Mutational analysis of a nanobody designed against an archaeal riboflavin kinase

The starting design is a 126-residue nanobody that has no well-defined position on its modelled target, riboflavin kinase from Euryarchaeota. All structures and changes in binding described here come from computation, not from experiment.

Target sequence: MRHEYADYCQVFGSGREEFVLQGTVISGLGEGRYYMSLEPYVQQFSQKIGFAPYPGTLNIRLEPSSMQVRKRLDQLEWVRIHGFSAEGRTFGDARCLPCSIAGIPCGIVIPGRTHYPDDVLELIAPVALREALRINDMDEVKVEVAP

Starting nanobody: QVQLQESGGGLVQAGGSLRLSCAASGSTSSIIITGWYRQAPGKEREFVAGINSFGATIYADSVKGRFTISRDNAKNTVYLQMNSLKPEDTAVYYCAVGLRYPRVDRLRRPSSYDYWGQGTQVTVSS

Predicted starting complex, target first:
């Protein structure tokens, strides 16, 4: 019987294509705190993305040079976050793409009925990104997506 | 580089329990995910359980409710508690770690893992 698990001890040079987007931190309206506190969303993020989001989001505006990469992200396999009904209201679907900022795991979240411009990204993370990265409005960030 | 050492295997009667350990050394702060795989003689390697650095877990259907994966961050060790063992659980068990953050369902994929252990034998007698 030939079982070659020893061959997996070597580092595979998995030339994984990595998408890099550059942007600057912008202010949001604080609505991310409310939506990231809703338990049916939080459980799906935990189960599918792998962390419970900090109740809040980071908004960034992409540099124009990143917009070609941004368009390519639409071709990747996004995680679906299903909407739900509660208290007579319907909360919509969203899609989420895992990513990272300075090694911190994150997710790009796009609501199914968003009216945000394509150059604005909304990010979730298990921590408050402004505090963890010591960043404020107008600071530059690099978002890394490894499909 | 990361090195992995499994331990805790052995011979146990059906219905018994074992706890496997996967101790990591080297660049352990870079570890994002850990998984357990197993391979029985004449069979393909199969996923057993996985955990990420935030505690999200996923299990193969064949072990759900019987096996539990957990982490001890202070010891850089991941455990697989195996209860209600059956003869079909007999296999070499391998741990693996990955340095990138995949969506949870991809913890099942061997390509998500960058370093693999040497394996520990688990034998469940009837």
């Amino acid at each position: 019987m030939r079982h070659e698990y020893a061959d997996y001890c070597q580092v595979f040079g998995s030339g994984r294509e990595e998408f890099v987007l550059q942007g600057t931190v912008i202010s949001g309206l604080g609505e991310g705190r409310y939506y990231m506190s809703l338990e049916p969303y939080v459980q799906q993020f935990s189960q599918k993305i792998g962390f419970a989001p900090y109740p809040g989001t980071l908004n960034i505006r992409l540099e124009p040079s990143s917009m070609q990469v941004r368009k390519r992200l639409d071709q990747l396999e996004w995680v679906r976050i299903h909407g739900f009904s509660a208290e007579g209201r319907t909360f919509g679907d969203a899609r989420c793409l895992p990513c990272s900022i300075a090694g911190i795991p994150c997710g790009i979240v796009i609501p199914g009925r968003t009216h945000y411009p394509d150059d604005v990204l909304e990010l979730i993370a298990p921590v408050a990104l402004r505090e963890a990265l010591r960043i404020n409005d107008m600071d530059e960030v690099k978002v890394e997506v490894a499909p | 580089q990361v090195q992995l050492q499994e331990s805790g295997g052995g011979l146990v009667q059906a219905g018994g329990s074992l706890r496997l350990s996967c101790a990591a050394s080297g660049s352990t702060s870079s570890i994002i995910i850990t998984g357990w795989y197993r391979q029985a003689p004449g069979k393909e390697r199969e996923f057993v359980a996985g955990i990420n650095s935030f505690g999200a877990t996923i299990y193969a259907d064949s072990v759900k409710g019987r096996f539990t994966i957990s982490r001890d961050n202070a010891k850089n060790t991941v455990y697989l508690q195996m209860n209600s063992l059956k003869p079909e659980d007999t296999a070499v068990y391998y741990c693996a770690v990955g340095l990138r953050y995949p969506r949870v369902d991809r913890l099942r994929r061997p390509s998500s893992y960058d370093y693999w252990g040497q394996g520990t034998q688990v034998t469940v007698s009837s």

Residues are numbered sequentially along each chain, not by an antibody scheme. Each candidate is built on the current lead, initially the starting design, and compared with it.

The first candidate carries V104Q in CDR3, and predicted affinity is lower. A small, branched hydrocarbon gives way to a longer polar amide. Neither version settles into a reliable pose, so the loss cannot be traced to a contact.

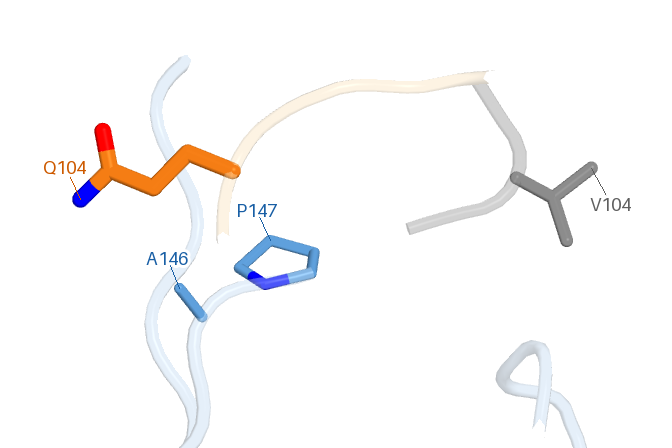
V104Q is superposed on the earlier binder near target A146 and P147, with the old side chain gray, the new one orange and target residues blue. The close-ups each come from a single predicted structure, whose polar contacts are dashed; some don't hold up in repeat predictions, and the text doesn't count them.

With F54L in CDR2 and Y101T in CDR3, the modelled interface deteriorates. Both mutations remove an aromatic ring, but placement remains uncertain and their effects cannot be separated.

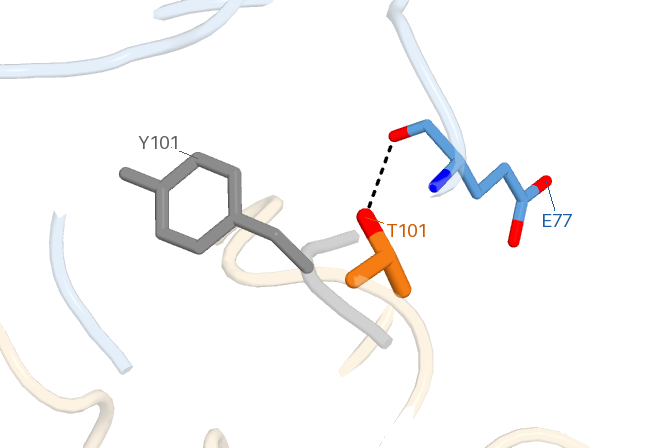
Y101T is superposed on the earlier binder near target E77.

R100L in CDR3 sends computed binding down. Leucine lacks the charge and hydrogen-bond donors of arginine, although there is no dependable pose to show whether they matter here.

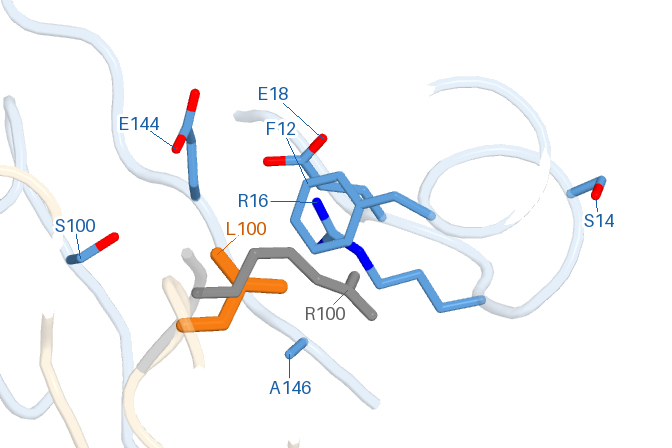
R100L is shown with target residues including S14, R16, E18 and A146.

For V104Y, predicted affinity is lower. The bulky ring, like glutamine before it, fails to better valine, and the nanobody's position stays unresolved.

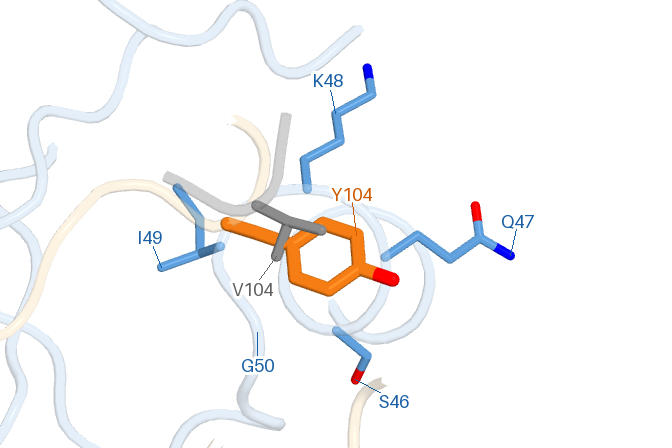
V104Y is shown with target S46 through G50.

R100D reverses the charge at position 100, and the modelled interface deteriorates. No trustworthy contacts are available to explain this, and the starting design remains the current lead.

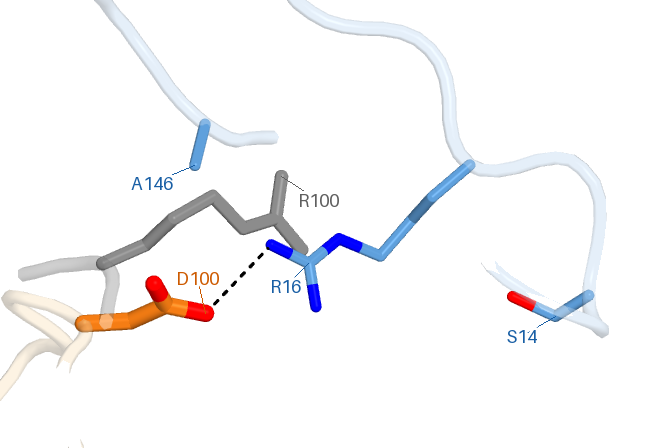
R100D is shown with target S14, R16 and A146.

With F54Y in CDR2, computed binding goes up. The nanobody now adopts a credible pose, in which Y54 rests against target F51, P105 and P126. An aromatic ring suits this patch because phenylalanine and proline offer nonpolar faces to stack on. The only addition is a hydroxyl, which has no evident hydrogen-bond partner but may sit more comfortably at a partly exposed edge. This candidate becomes the current lead.

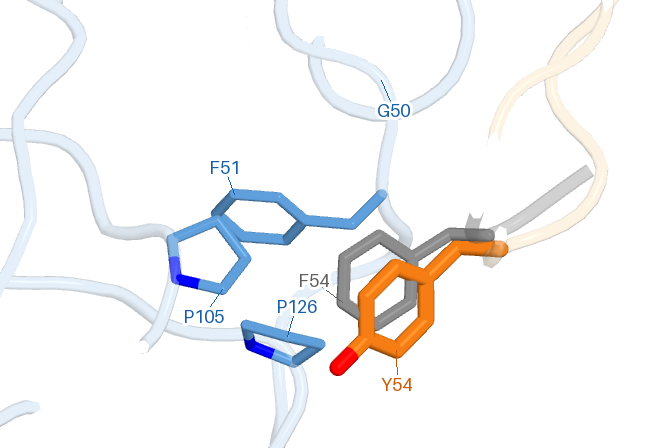
F54Y is shown with target G50, F51, P105 and P126.

R100K lowers predicted affinity sharply. In the current lead, R100 lies near target R16, a pairing of like charges, and with lysine the pose is no longer well defined. That contact does not explain the loss. Since leucine, aspartate and lysine all fall short, arginine's shape or hydrogen-bonding capacity may matter beyond its charge.

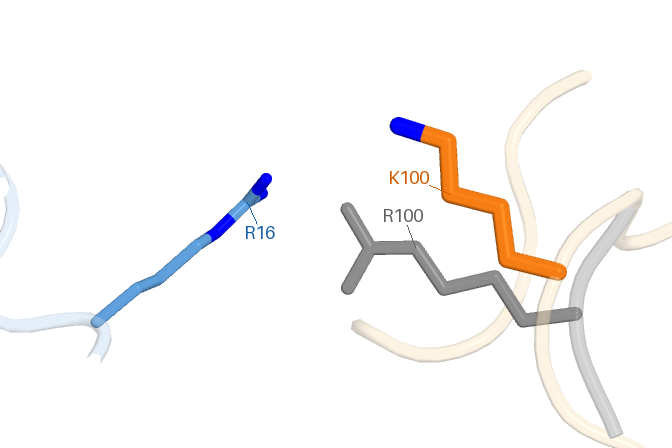
R100K is superposed on the earlier design beside target R16.

R103K, also in CDR3, makes the modelled interface deteriorate greatly. R103 lies against V79 on a target strand, whereas the lysine version has no reliable placement. The charge is unchanged, which suggests that the reach or the flat guanidinium group of arginine is what suits this surface.

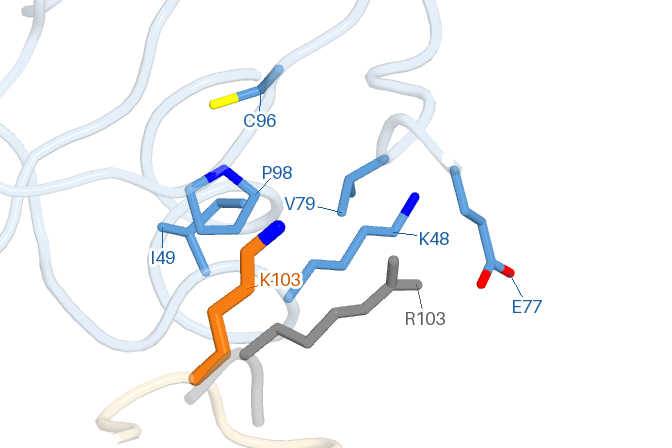
R103K is superposed on the earlier design among target residues including E77, V79 and P98.

The next candidate combines A56N in CDR2 with R103H/V104D in CDR3, and computed binding goes down steeply. In the current lead, A56 touches target G50 and R103 touches V79. V104 nestles against Q47 and K48 in a target helix and forms a main-chain hydrogen bond with K48. The candidate has no dependable pose. Putting polar groups at two small nonpolar contacts while shortening residue 103 could be costly, but no single mutation can be blamed.

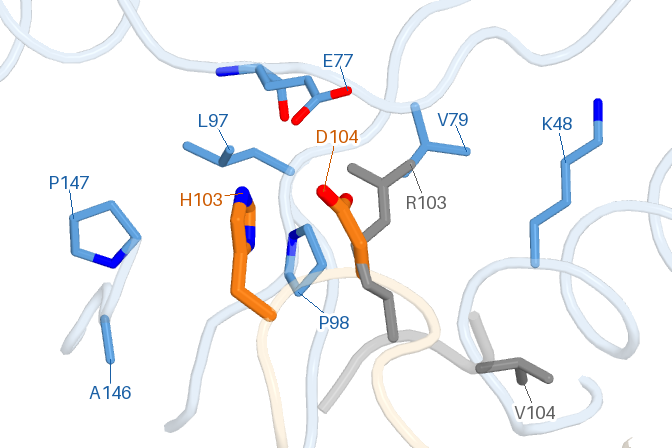
R103H and V104D are superposed on the earlier design near target K48, E77, V79 and P98.

For N52L in CDR2 with R106D in CDR3, predicted affinity is much lower. Nanobody N52 and R106 hydrogen-bond to the target backbone at G50 and P147, respectively, and the pose becomes uncertain once they are replaced. Neither leucine nor aspartate can normally donate a side-chain hydrogen bond to a carbonyl, so either mutation could be responsible.

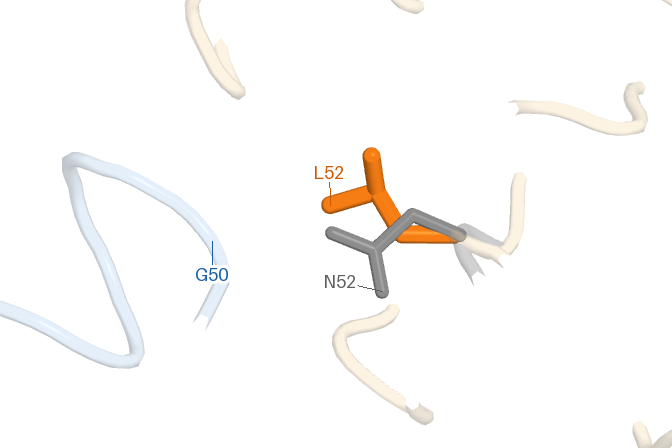
N52L is superposed on the earlier design beside target G50.

I32Y/A56Y/P102R alters all three CDRs, and the modelled interface improves. Where A56 reached only target G50, Y56 spreads across S46, G50 and F51. Y32 grazes target G103, whereas I32 had no consistent partner. Residue 102 exchanges a faint contact with target I49 for a position near the similarly charged R16.

Unmutated nanobody residues also change partners. Y101 gains packing against target I49 and P98 and a hydrogen bond to the I49 backbone, while R106 loses its bond to P147. Broader aromatic coverage is a plausible source of the gain, and removing the proline may let CDR3 settle differently, but the contributions are not isolated. All three mutations pass into the current lead.

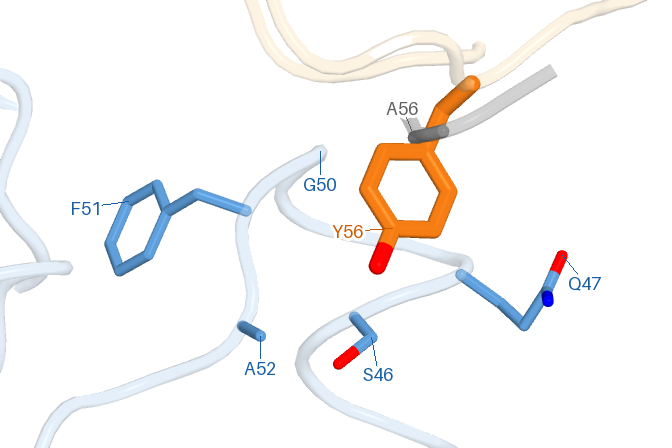
A56Y is shown with target S46, Q47, G50, F51 and A52.

With Y101F/R102K in CDR3, predicted affinity is higher. F101 gives up the tyrosine's hydrogen bond to the target I49 backbone and its contact with P98. It keeps I49, F51 and P105 and adds G50. K102 remains near target R16, as R102 was. A ring without a hydroxyl may fit this nonpolar site better, though the lysine could also contribute. Both mutations are carried forward.

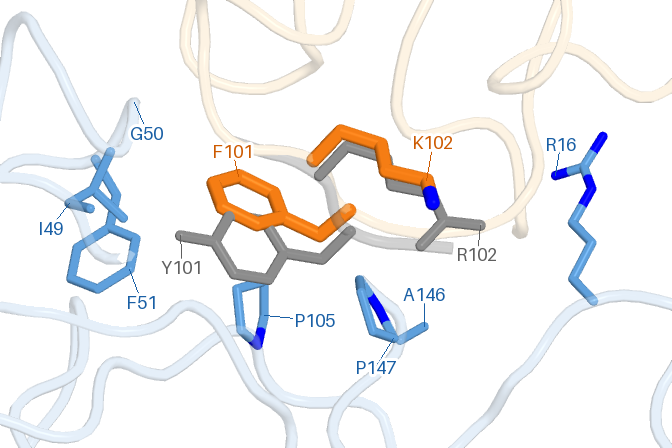
Y101F and R102K are shown with target residues including R16, I49, F51 and P105.

Y56A restores the original CDR2 residue, and computed binding goes down markedly. The ring that covered target S46, G50 and F51 is gone, and the nanobody no longer has a clear position. This single mutation shows that the current lead depends on Y56 in the model, probably because a methyl group cannot span the same surface. An earlier lead held a pose with alanine here, so the extent of that dependence seems to vary with the surrounding residues.

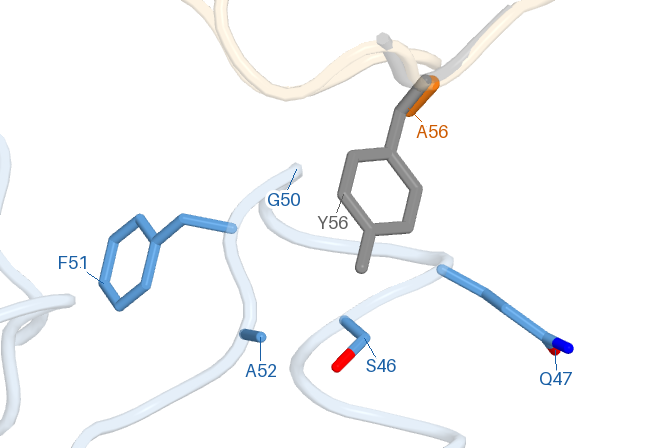
Y56A is superposed on the earlier design near target S46, G50 and F51.

S111R in CDR3 leaves predicted affinity essentially unchanged. S111 hydrogen-bonds to target R16 through its backbone, while R111 only brushes that residue. The position appears tolerant, and serine is kept.

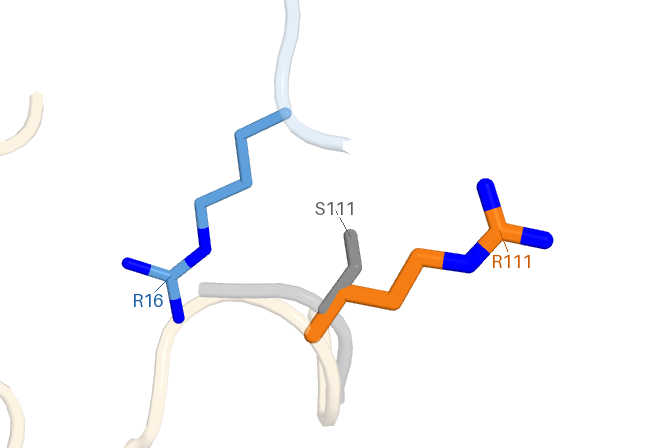
S111R is shown with target R16.

For Y56A/R100K, the modelled interface deteriorates severely. In the current lead, Y56 covers the surface around target G50 and R100 now forms a salt bridge with target E18. The double mutant has no reliable pose. Lysine could in principle pair with glutamate, but because Y56A alone causes a large loss, this candidate says little more about position 100.

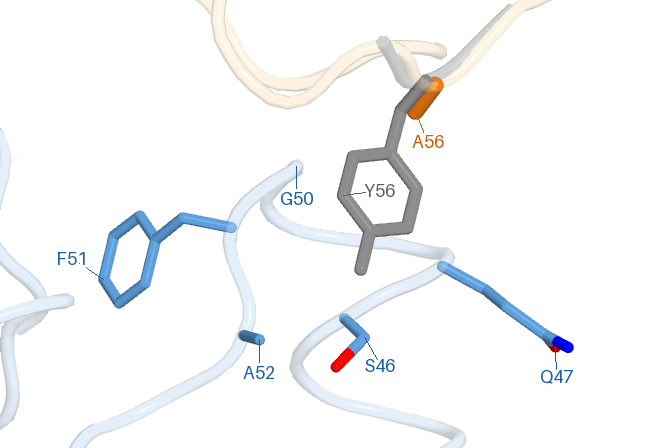
Y56A from the double mutant is superposed on the earlier design near target S46, G50 and F51.

Y113R in CDR3 gives a much lower predicted affinity. Y113 makes only glancing contact with target R16, yet the pose becomes uncertain without it. So light a contact does not account for the loss. The tyrosine may support the CDR3 fold, or another positive charge at this spot near R16 may be unfavorable.

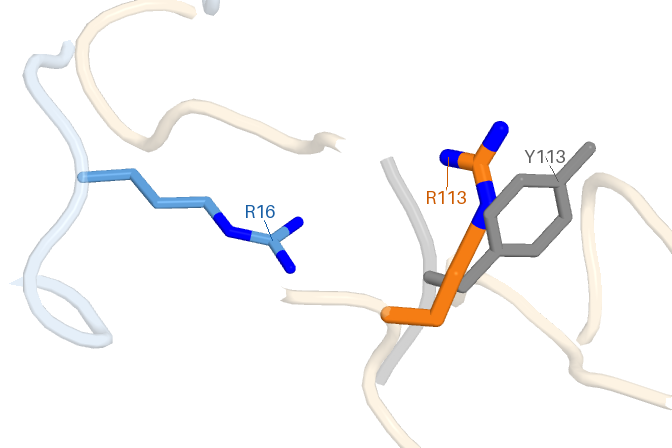
Y113R is superposed on the earlier design beside target R16.

With S112I in CDR3, computed binding goes down. Serine and isoleucine both just skim target R16, and nanobody K102 even gains a hydrogen bond to the target P147 backbone. The contacts offer no reason for the decline, and the mutation is not kept.

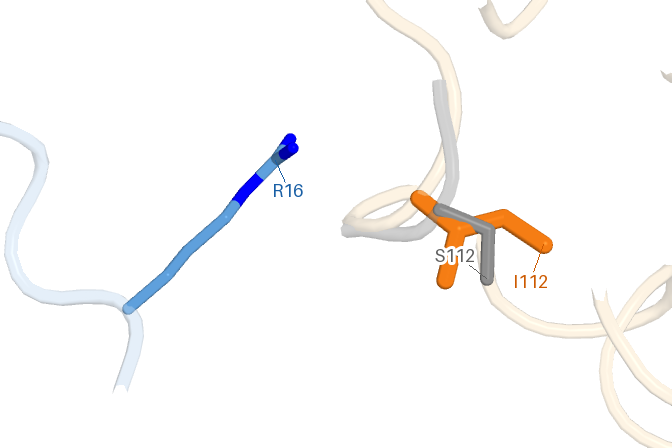
S112I is shown with target R16.

The best design overall is the one produced by Y101F/R102K, which differs from the start by I32Y/F54Y/A56Y/Y101F/P102K. Its predicted affinity is far higher than that of the starting design, although confidence in the modelled interface is only moderate.

Final nanobody: QVQLQESGGGLVQAGGSLRLSCAASGSTSSIYITGWYRQAPGKEREFVAGINSYGYTIYADSVKGRFTISRDNAKNTVYLQMNSLKPEDTAVYYCAVGLRFKRVDRLRRPSSYDYWGQGTQVTVSS

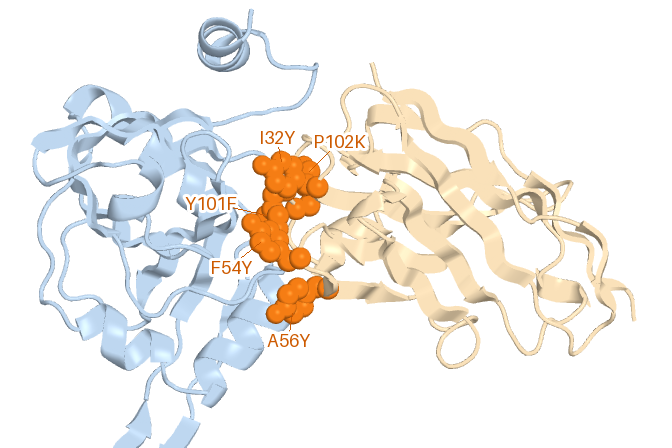
The final complex is shown with the target pale blue, the nanobody pale orange and the side chains that differ from the start as orange spheres.

The predictions favor a binder that places aromatic rings around target F51 and the adjoining nonpolar surface. Tyrosine at nanobody position 54 covers target F51, P105 and P126, and tyrosine at 56 covers S46, G50 and F51. These two have the clearest support from single mutations. F101 fills in against target I49, G50, F51 and P105, while Y32 touches P105 and hydrogen-bonds to the G103 backbone, though both arrived alongside other mutations. Nanobody N52 adds a hydrogen bond to the target G50 backbone, and the compact V104 lies against K48, their main chains hydrogen-bonded.

Around this core, the predictions favor complementary charges. Nanobody R100 pairs with target E18, R103 and R106 with E77, and D114 with R16. R103 also bonds to the E77 backbone and lies on V79 and P98, and lysine is a poor substitute at either 100 or 103. The changes to avoid are shrinking Y56, replacing those two arginines, putting glutamine or tyrosine at 104, and removing the hydrogen-bond donors at 52 and 106 together. Near target R16, positive charge is tolerated at nanobody positions 102 and 111, but the model prefers serine to isoleucine at 112 and strongly prefers tyrosine to arginine at 113.